Shaping a minibinder against E. coli YbiA

On the N-glycosidase YbiA from Escherichia coli, this binder covers a helix whose exposed face is rich in alanine and leucine, an acidic loop beside it, and part of the N-terminal segment. All structures and binding effects here are model predictions, and experiments might show something different.

The target sequence: MPVRAQRIQHVMQDTIINFYSTSDDYGDFSNFAAWPIKVDGKTWPTSEHYFQAQKFLDEKYREEIRRVSSPMVAARMGRDRSKPLRKNWESVKEQVMRKALRAKFEQHAELRALLLATAPAKLVEHTENDAYWGDGGHGKGKNRLGYLLMELREQLAIEK

The starting minibinder, 63 residues long: MELKLYKGKKFYVVEFEVNGYTYYALAKKGQPEFSIALLNKKLTKKELKKIYKELKKLYKKIQ

A model of the two together, with the target as the first chain:
């Protein structure tokens, strides 16, 4: 007997997909996930490396961030306030994230397929650690990473 | 039926079309089978039976 198709009820409508750790089922949506991206003629080990480097105008420091192997180290370097932060950073950070996410999901067909397969589920970076990019753990955070992923998902579906 | 397979780190993803609509099926690696990631337009029972037969064959092939 064939195995029942077990998930006739596997309906993404009204579904929430939480992600945070790279070890989660959908942890590949994290900026820390090890999916290299090519942006501006350079290869970045993760979207996190790219994002953090764009905080700074100093090309030497950007290159230092790009060269570290760990996105955790890249994130710590992005918090270093002994380096001048780009003055308009807060006004451009979502566009920087959009660019990183598009590169990531366009350049890795497996991720593109996975992202498209989640439609129309709500994507949530579920973490107490971030109420801007994530939901703040309590669900009241802005979840900007989740919304940018859902925006990209719609764009990619149209472009098929 | 043509099934387009994508092998990710944690999931196999299959893209297929029925009557001009695109659908996806997912299998977490380490699980025994695909499940269809459903969308705005449901498949009929007949369509589901056909696609799960094809997905089962594909899953055996990629093991």
């Amino acid at each position: 007997m064939p195995v029942r198709a077990q998930r006739i009820q596997h309906v993404m409508q009204d579904t929430i997909i939480n992600f945070y750790s790279t070890s989660d089922d959908y942890g590949d949506f994290s900026n820390f996930a090890a999916w290299p991206i090519k942006v501006d003629g350079k290869t970045w080990p993760t979207s996190e490396h790219y994002f953090q480097a764009q905080k700074f105008l100093d090309e030497k420091y950007r290159e230092e961030i790009r060269r570290v192997s760990s996105p955790m180290v890249a994130a710590r370097m992005g918090r270093d306030r002994s380096k001048p932060l780009r003055k308009n950073w807060e006004s451009v950070k979502e566009q920087v994230m959009r660019k990183a996410l598009r590169a990531k999901f366009e350049q890795h067909a497996e991720l593109r397929a996975l992202l498209l397969a989640t439609a129309p589920a709500k994507l949530v970076e579920h973490t107490e650690n971030d109420a801007y990019w994530g939901d703040g753990g309590h669900g009241k955070g802005k979840n900007r990473l989740g919304y940018l992923l859902m925006e990209l998902r719609e764009q990619l579906a149209i472009e098929k | 039926m043509e099934l387009k397979l994508y092998k990710g780190k944690k999931f196999y993803v299959v893209e297929f079309e029925v009557n001009g609509y695109t659908y996806y099926a997912l299998a977490k690696k380490g699980q025994p089978e695909f499940s269809i990631a459903l969308l705005n337009k449901k498949l009929t029972k007949k369509e589901l039976k056909k696609i799960y037969k094809e997905l089962k064959k594909l899953y055996k092939k990629i093991q």

At the start, binder residues Y6, F11, V13, Y24 and L26 lie against the target helix, around A113, L114 and A117. Binder K10 and K28 pair with target D28 and D25 respectively, and binder E15 pairs with target K160. Each mutant is made from the best design so far, the template, and compared with it. Changes always refer to the binder.

The first mutant, Y52I, is predicted to be tolerated. The tyrosine, in the binder's helix, rests on target A5, while isoleucine meets target I8 in a shifted pose. Binder Y24 gains a hydrogen bond and binder K10 loses its salt bridge, so gains and losses may cancel. The template stays.

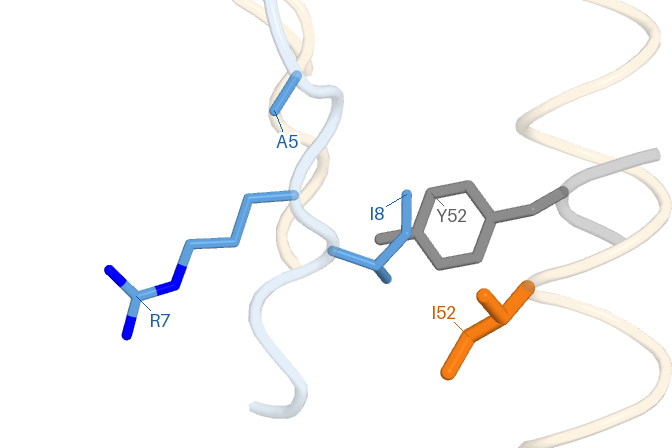
Y52I near target A5, R7 and I8, with the old side chain gray, the new one orange and target residues blue. Here and below, any dashes link polar atoms that lie close in one sampled model; the text goes by what most predictions agree on, which may be fewer bonds.

With V13L, predicted affinity decreases. Valine touches both A113 and L114 on the target helix, whereas leucine keeps only L114. A short, beta-branched side chain probably fits this strand position better, and valine is retained.

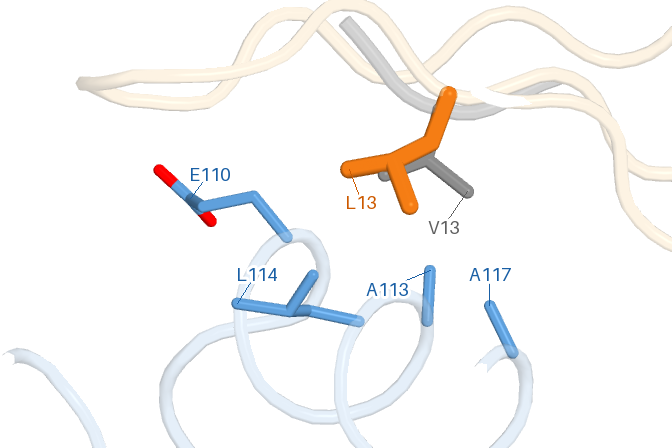
V13L beside target E110, A113, L114 and A117.

L38V/N40F is predicted to be advantageous and becomes the template. In this binder loop, V38 preserves leucine's contact with target H10 and adds a backbone hydrogen bond to target A119. N40 only grazes target P120, but F40 settles on target A157 and I158. Both backbone pairing and buried hydrophobic surface could contribute.

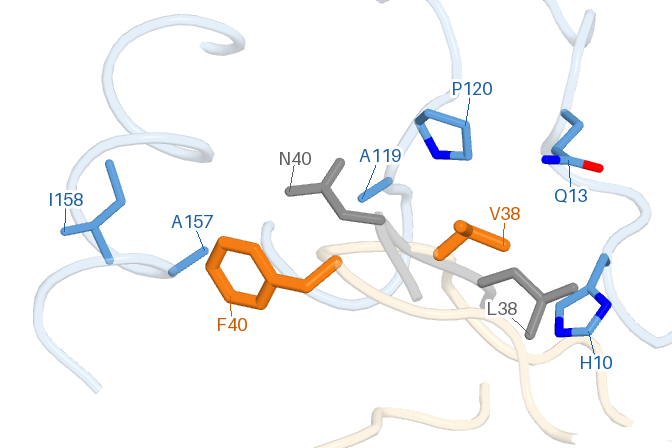
L38V/N40F near target H10, A119, P120, A157 and I158, with the old binder overlaid on the new pose.

Y6M/E15W is expected to hurt severely. It removes an aromatic ring from target A109, E110 and A113, along with the salt bridge to target K160. The mutant cannot be placed reliably, so its contacts are unknown, and it is dropped.

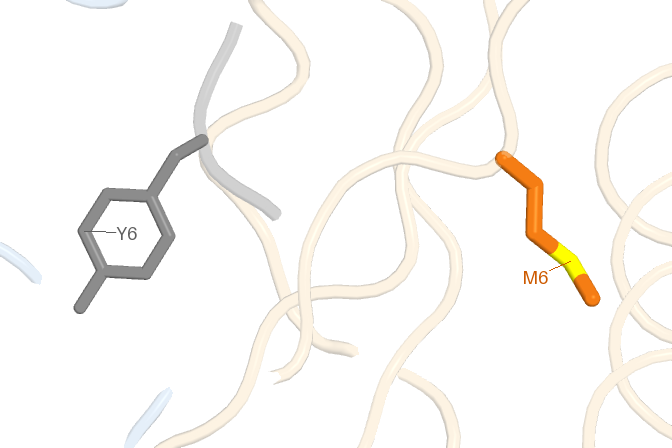
Y6M, with the old binder overlaid on the new pose and no target residue in drawing range.

Y6F/K56Y leaves predicted affinity about level and is not kept. Phenylalanine covers the same target residues as tyrosine, suggesting that the ring matters more than the hydroxyl. In the binder's helix, Y56 reaches target P2 where lysine has no steady partner, without evident benefit.

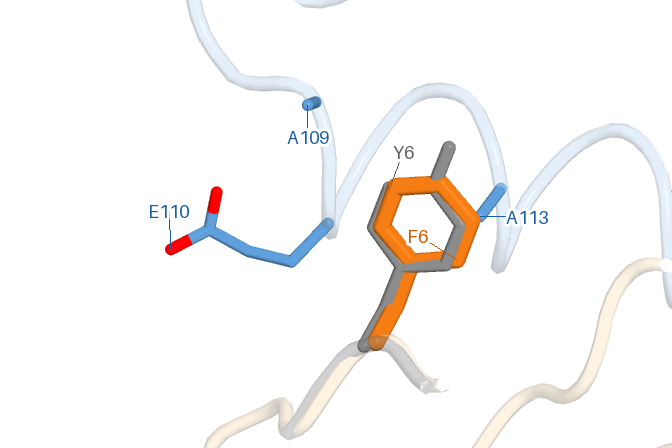
Y6F against target A109, E110 and A113.

For E15D, predicted affinity is lower. Aspartate keeps the negative charge but is one methylene shorter, and the salt bridge to target K160 disappears. Reach appears to matter at this strand position, so glutamate stays.

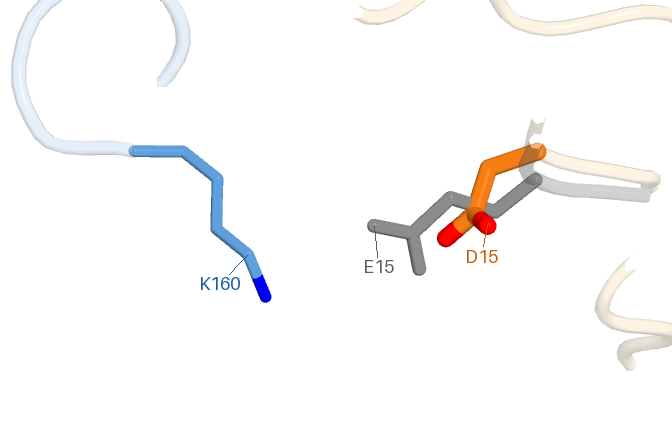
E15D and target K160.

Y52I, now made on the template carrying V38 and F40, is predicted to be very damaging and is discarded. No dependable binding pose emerges. The tyrosine only brushes target Q9 here, so its contacts do not explain the loss. A change tolerated in one background need not be tolerated in another.

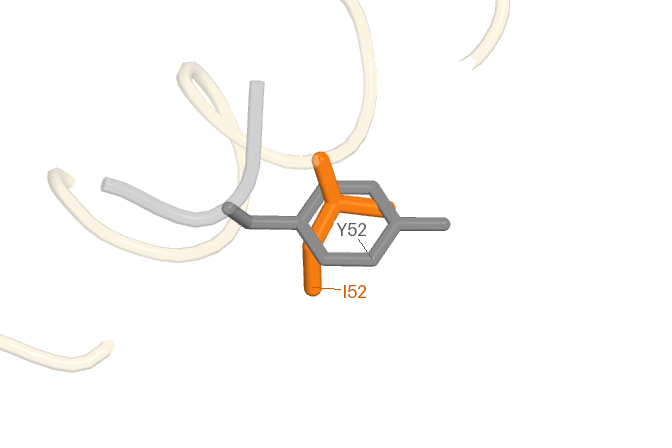
Y52I, with the old binder overlaid on the new pose and no target residue in drawing range.

S35P/F40N underperforms in silico and is set aside. Asparagine gives up the ring's packing against target A157 and I158, and the binder shifts. Proline loses serine's light touch on target V11 and M12 and, lacking a backbone NH, generally suits strands poorly. Either change could be responsible.

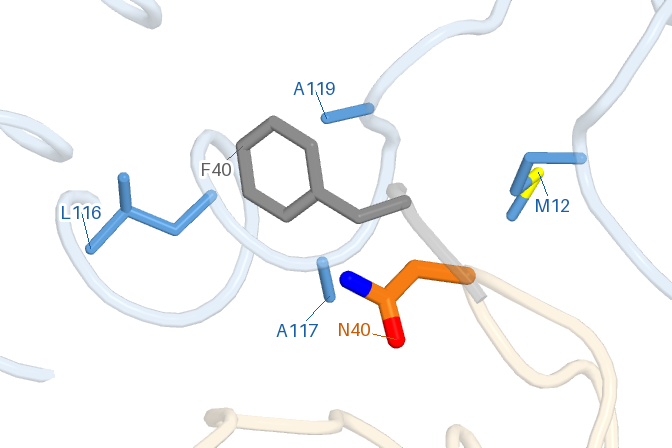
F40N near target M12, L116, A117 and A119, with the old binder overlaid on the new pose.

With L26R/K45E, predicted affinity increases slightly, and both changes enter the template. Leucine sits among target M12, Y26, L114 and A117. In a shifted pose, arginine still lies against Y26 and A117, hydrogen bonds to the former and to the backbone of the latter, and forms a salt bridge with target D14. Position 45 has no steady contact either way, which points to arginine without isolating it.

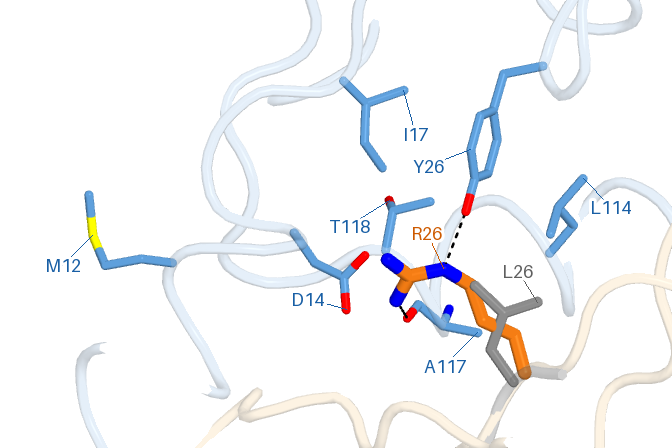
L26R among target M12, D14, Y26, L114 and A117.

K7E/R26L is predicted to be tolerated, leaving the template as it is. Glutamate loses lysine's faint contact with target E110, and leucine keeps only target A117. As the pose moves, binder K9 and K10 form salt bridges with target D28 and D25, perhaps offsetting arginine's lost polar contacts.

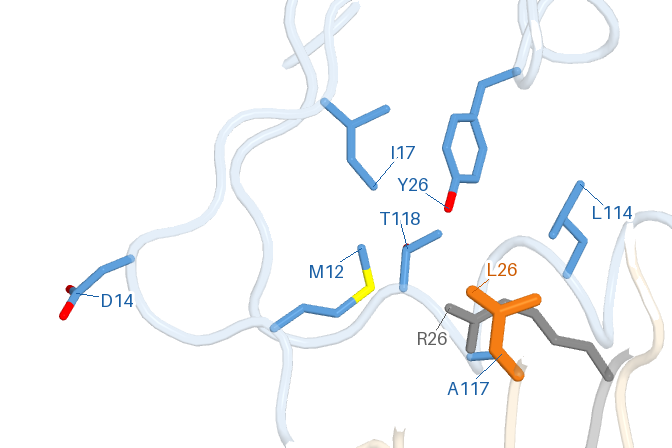
R26L among target D14, Y26, L114 and A117.

S35N/F40V is expected to hurt and is not adopted. Asparagine loses the hydrogen bond that serine now makes to target D14, and valine makes no lasting contact where phenylalanine covers target A157 and I158. As with F40N, this suggests a preference for a large side chain at 40, though both mutants also alter position 35.

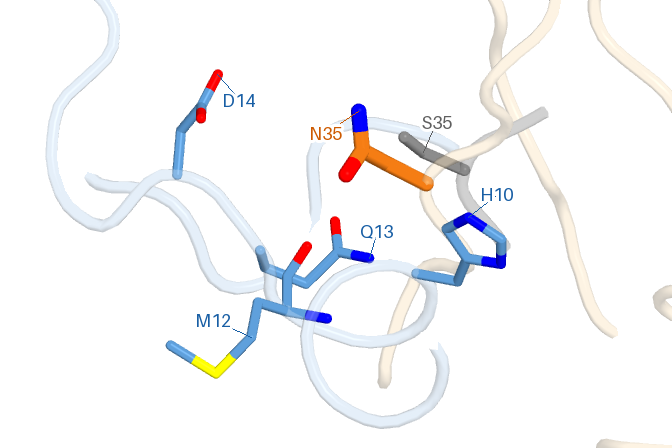
S35N near target H10, M12, Q13 and D14.

K10N/R26N performs about as well as the template in silico and does not replace it. N10 loses lysine's hydrogen bonds to the target's acidic loop, while binder N26 retains only the bond to target Y26. The shifted binder engages target K160 through its own E17 and T22, which may compensate.

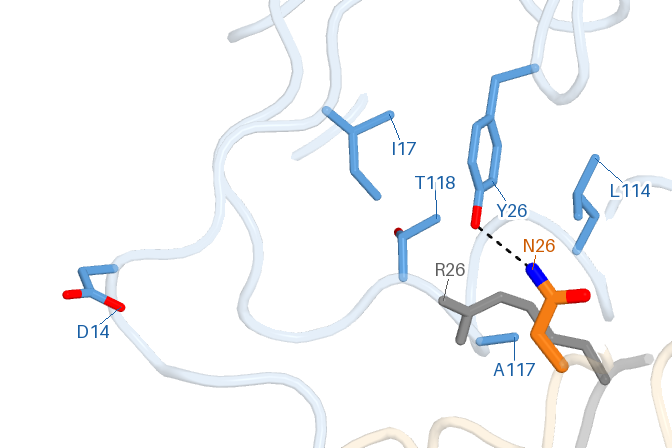
R26N near target D14, Y26 and A117.

S35Y is expected to help slightly and joins the template. Serine's hydrogen bond to target D14 gives way to tyrosine packing against target Q9. The pose shifts, and binder F34 now rests on target I8 and pairs its backbone with target R7 and Q9. This strand pairing plausibly outweighs the losses, which include binder R26's salt bridge.

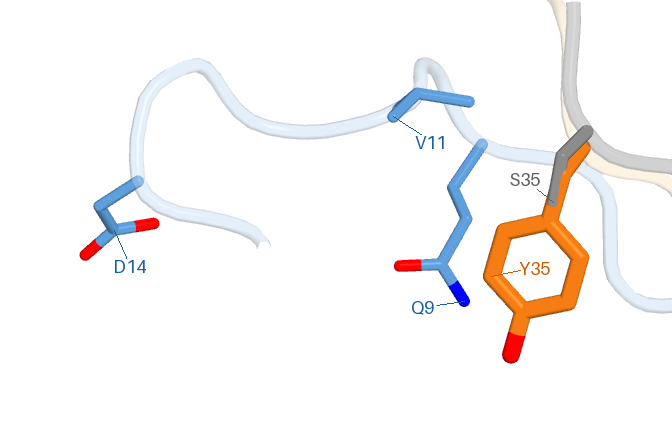
S35Y beside target Q9, V11 and D14.

Predicted affinity is far lower for P32F/V38Y, which is discarded. Phenylalanine finds target V3 and Q6 where proline hardly makes contact. Tyrosine turns to target Q13, abandoning valine's grip on target H10 and A119, and binder F34 loses its backbone bond to target R7. The new contacts seem poor substitutes for those backbone bonds.

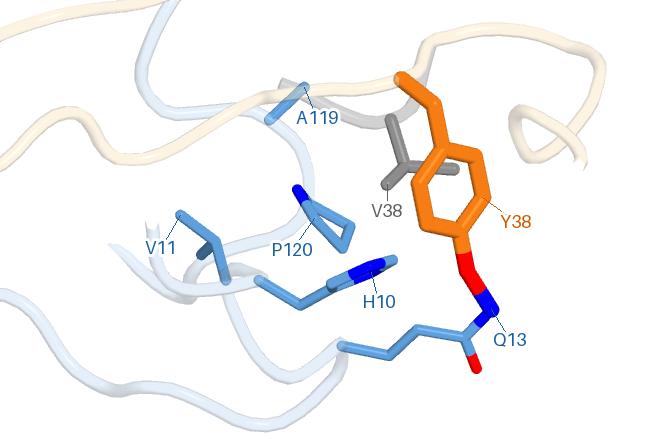
V38Y near target H10, Q13 and A119.

K10F/V38W is predicted to be damaging, so the template stands. Phenylalanine still lies on the acidic loop but cannot donate lysine's hydrogen bonds to the backbone of target T22 and D24. Tryptophan contacts target Q9 and H10 but loses the backbone bond to target A119, again hinting that position 38 has little room for a ring.

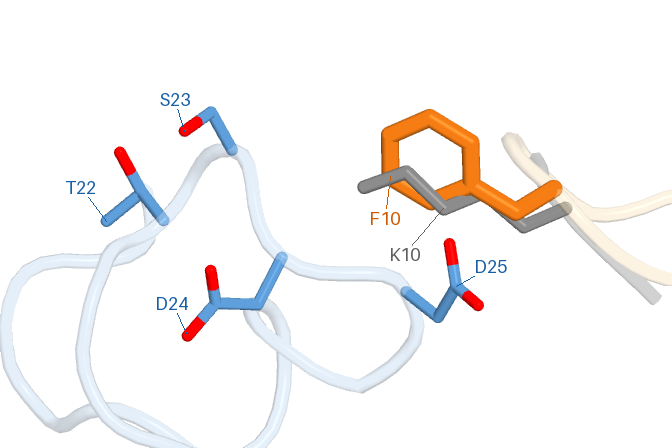
K10F beside target T22, S23, D24 and D25.

With P32S/K42P, predicted affinity decreases, and neither loop change is kept. Serine loses proline's glancing contact with target Q6 and R7, while P42 only skims target H10, where lysine packs. Binder F34 also loses its hold on target R7 and I8, so moving prolines may disturb the strand between these loops.

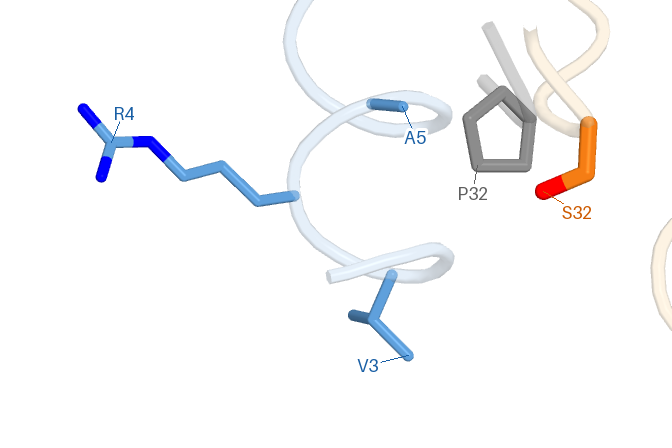
P32S near target V3, R4 and A5.

K10Q/A37W underperforms badly in silico and is dropped, with no trustworthy pose to inspect. In the template, alanine nestles against target A117 and A119, where tryptophan probably cannot fit. Glutamine also removes a positive charge beside the acidic loop, but the tolerated mutant containing K10N makes crowding the likelier cause.

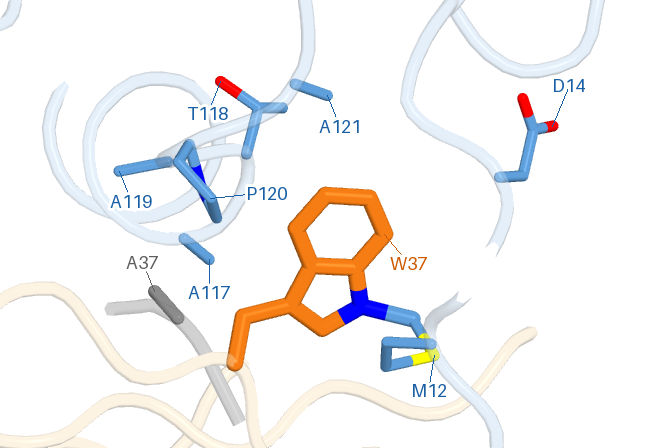
A37W among target M12, A117, T118, A119 and P120.

F34M/K42Q is expected to hurt greatly and is not carried forward. Methionine scarcely reaches target I8 and lacks F34's backbone pairing with target R7 and Q9, while glutamine lets go of target H10. The binder shifts, and either change may have loosened its hold on the target strand.

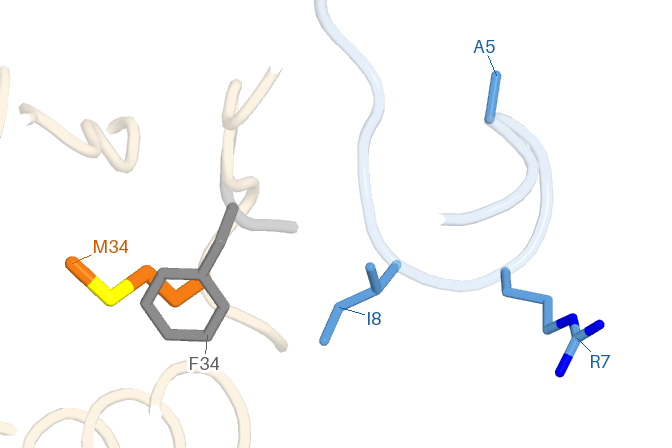
F34M near target A5, R7 and I8.

For R26L/E33N, predicted affinity is lower, and the template is unchanged. Leucine keeps target A117 but loses arginine's hydrogen bonds, and neutral asparagine gives up glutamate's salt bridge with target R4. Since R26L is tolerated in an earlier mutant, E33N is the stronger suspect, although the backgrounds differ.

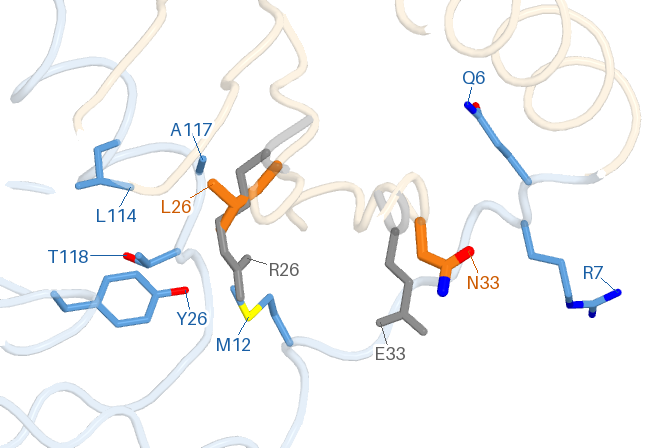
R26L/E33N with target Q6, R7, Y26 and A117.

The best design overall carries L26R/S35Y/L38V/N40F/K45E. It far outperforms the start in silico, and its interface is predicted with confidence.

Its sequence: MELKLYKGKKFYVVEFEVNGYTYYARAKKGQPEFYIAVLFKKLTEKELKKIYKELKKLYKKIQ

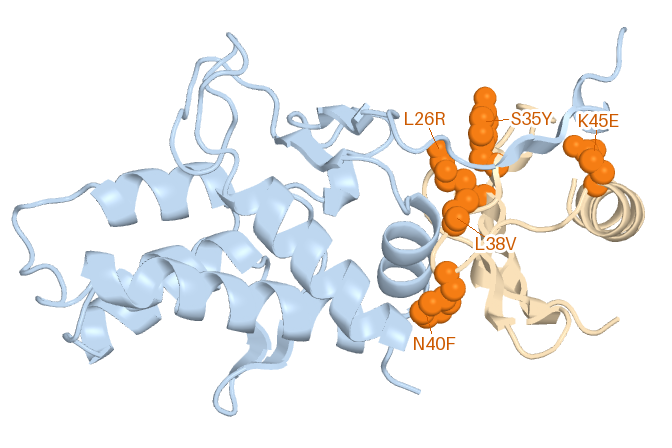
The final complex, with the target pale blue, the binder pale orange and side chains that differ from the start as orange spheres.

The predictions favor a binder that covers the target helix with closely fitting side chains: an aromatic ring at 6 and a compact valine at 13, supported by F11 and Y24. Around that patch they favor complementary charges, with glutamate at 15, glutamate at 33 facing target R4, and lysines at 10 and 28 by the acidic loop. Arginine at binder position 26 offers both packing and hydrogen bonds, though it and K10 can be replaced in some combinations.

They also favor backbone pairing with the target's N-terminal strand through binder F34 and I36, flanked by tyrosines at 35 and 52 and lysine at 42. The loop following I36 does best with small residues at 37 and 38, against target A119, and a large hydrophobic one at 40, against target A157. They disfavor lengthening V13 or shortening E15 and, on the less direct evidence of paired changes, bulky rings at 37 or 38, prolines at 35 or 42, and loss of the rings at 6, 34 or 40.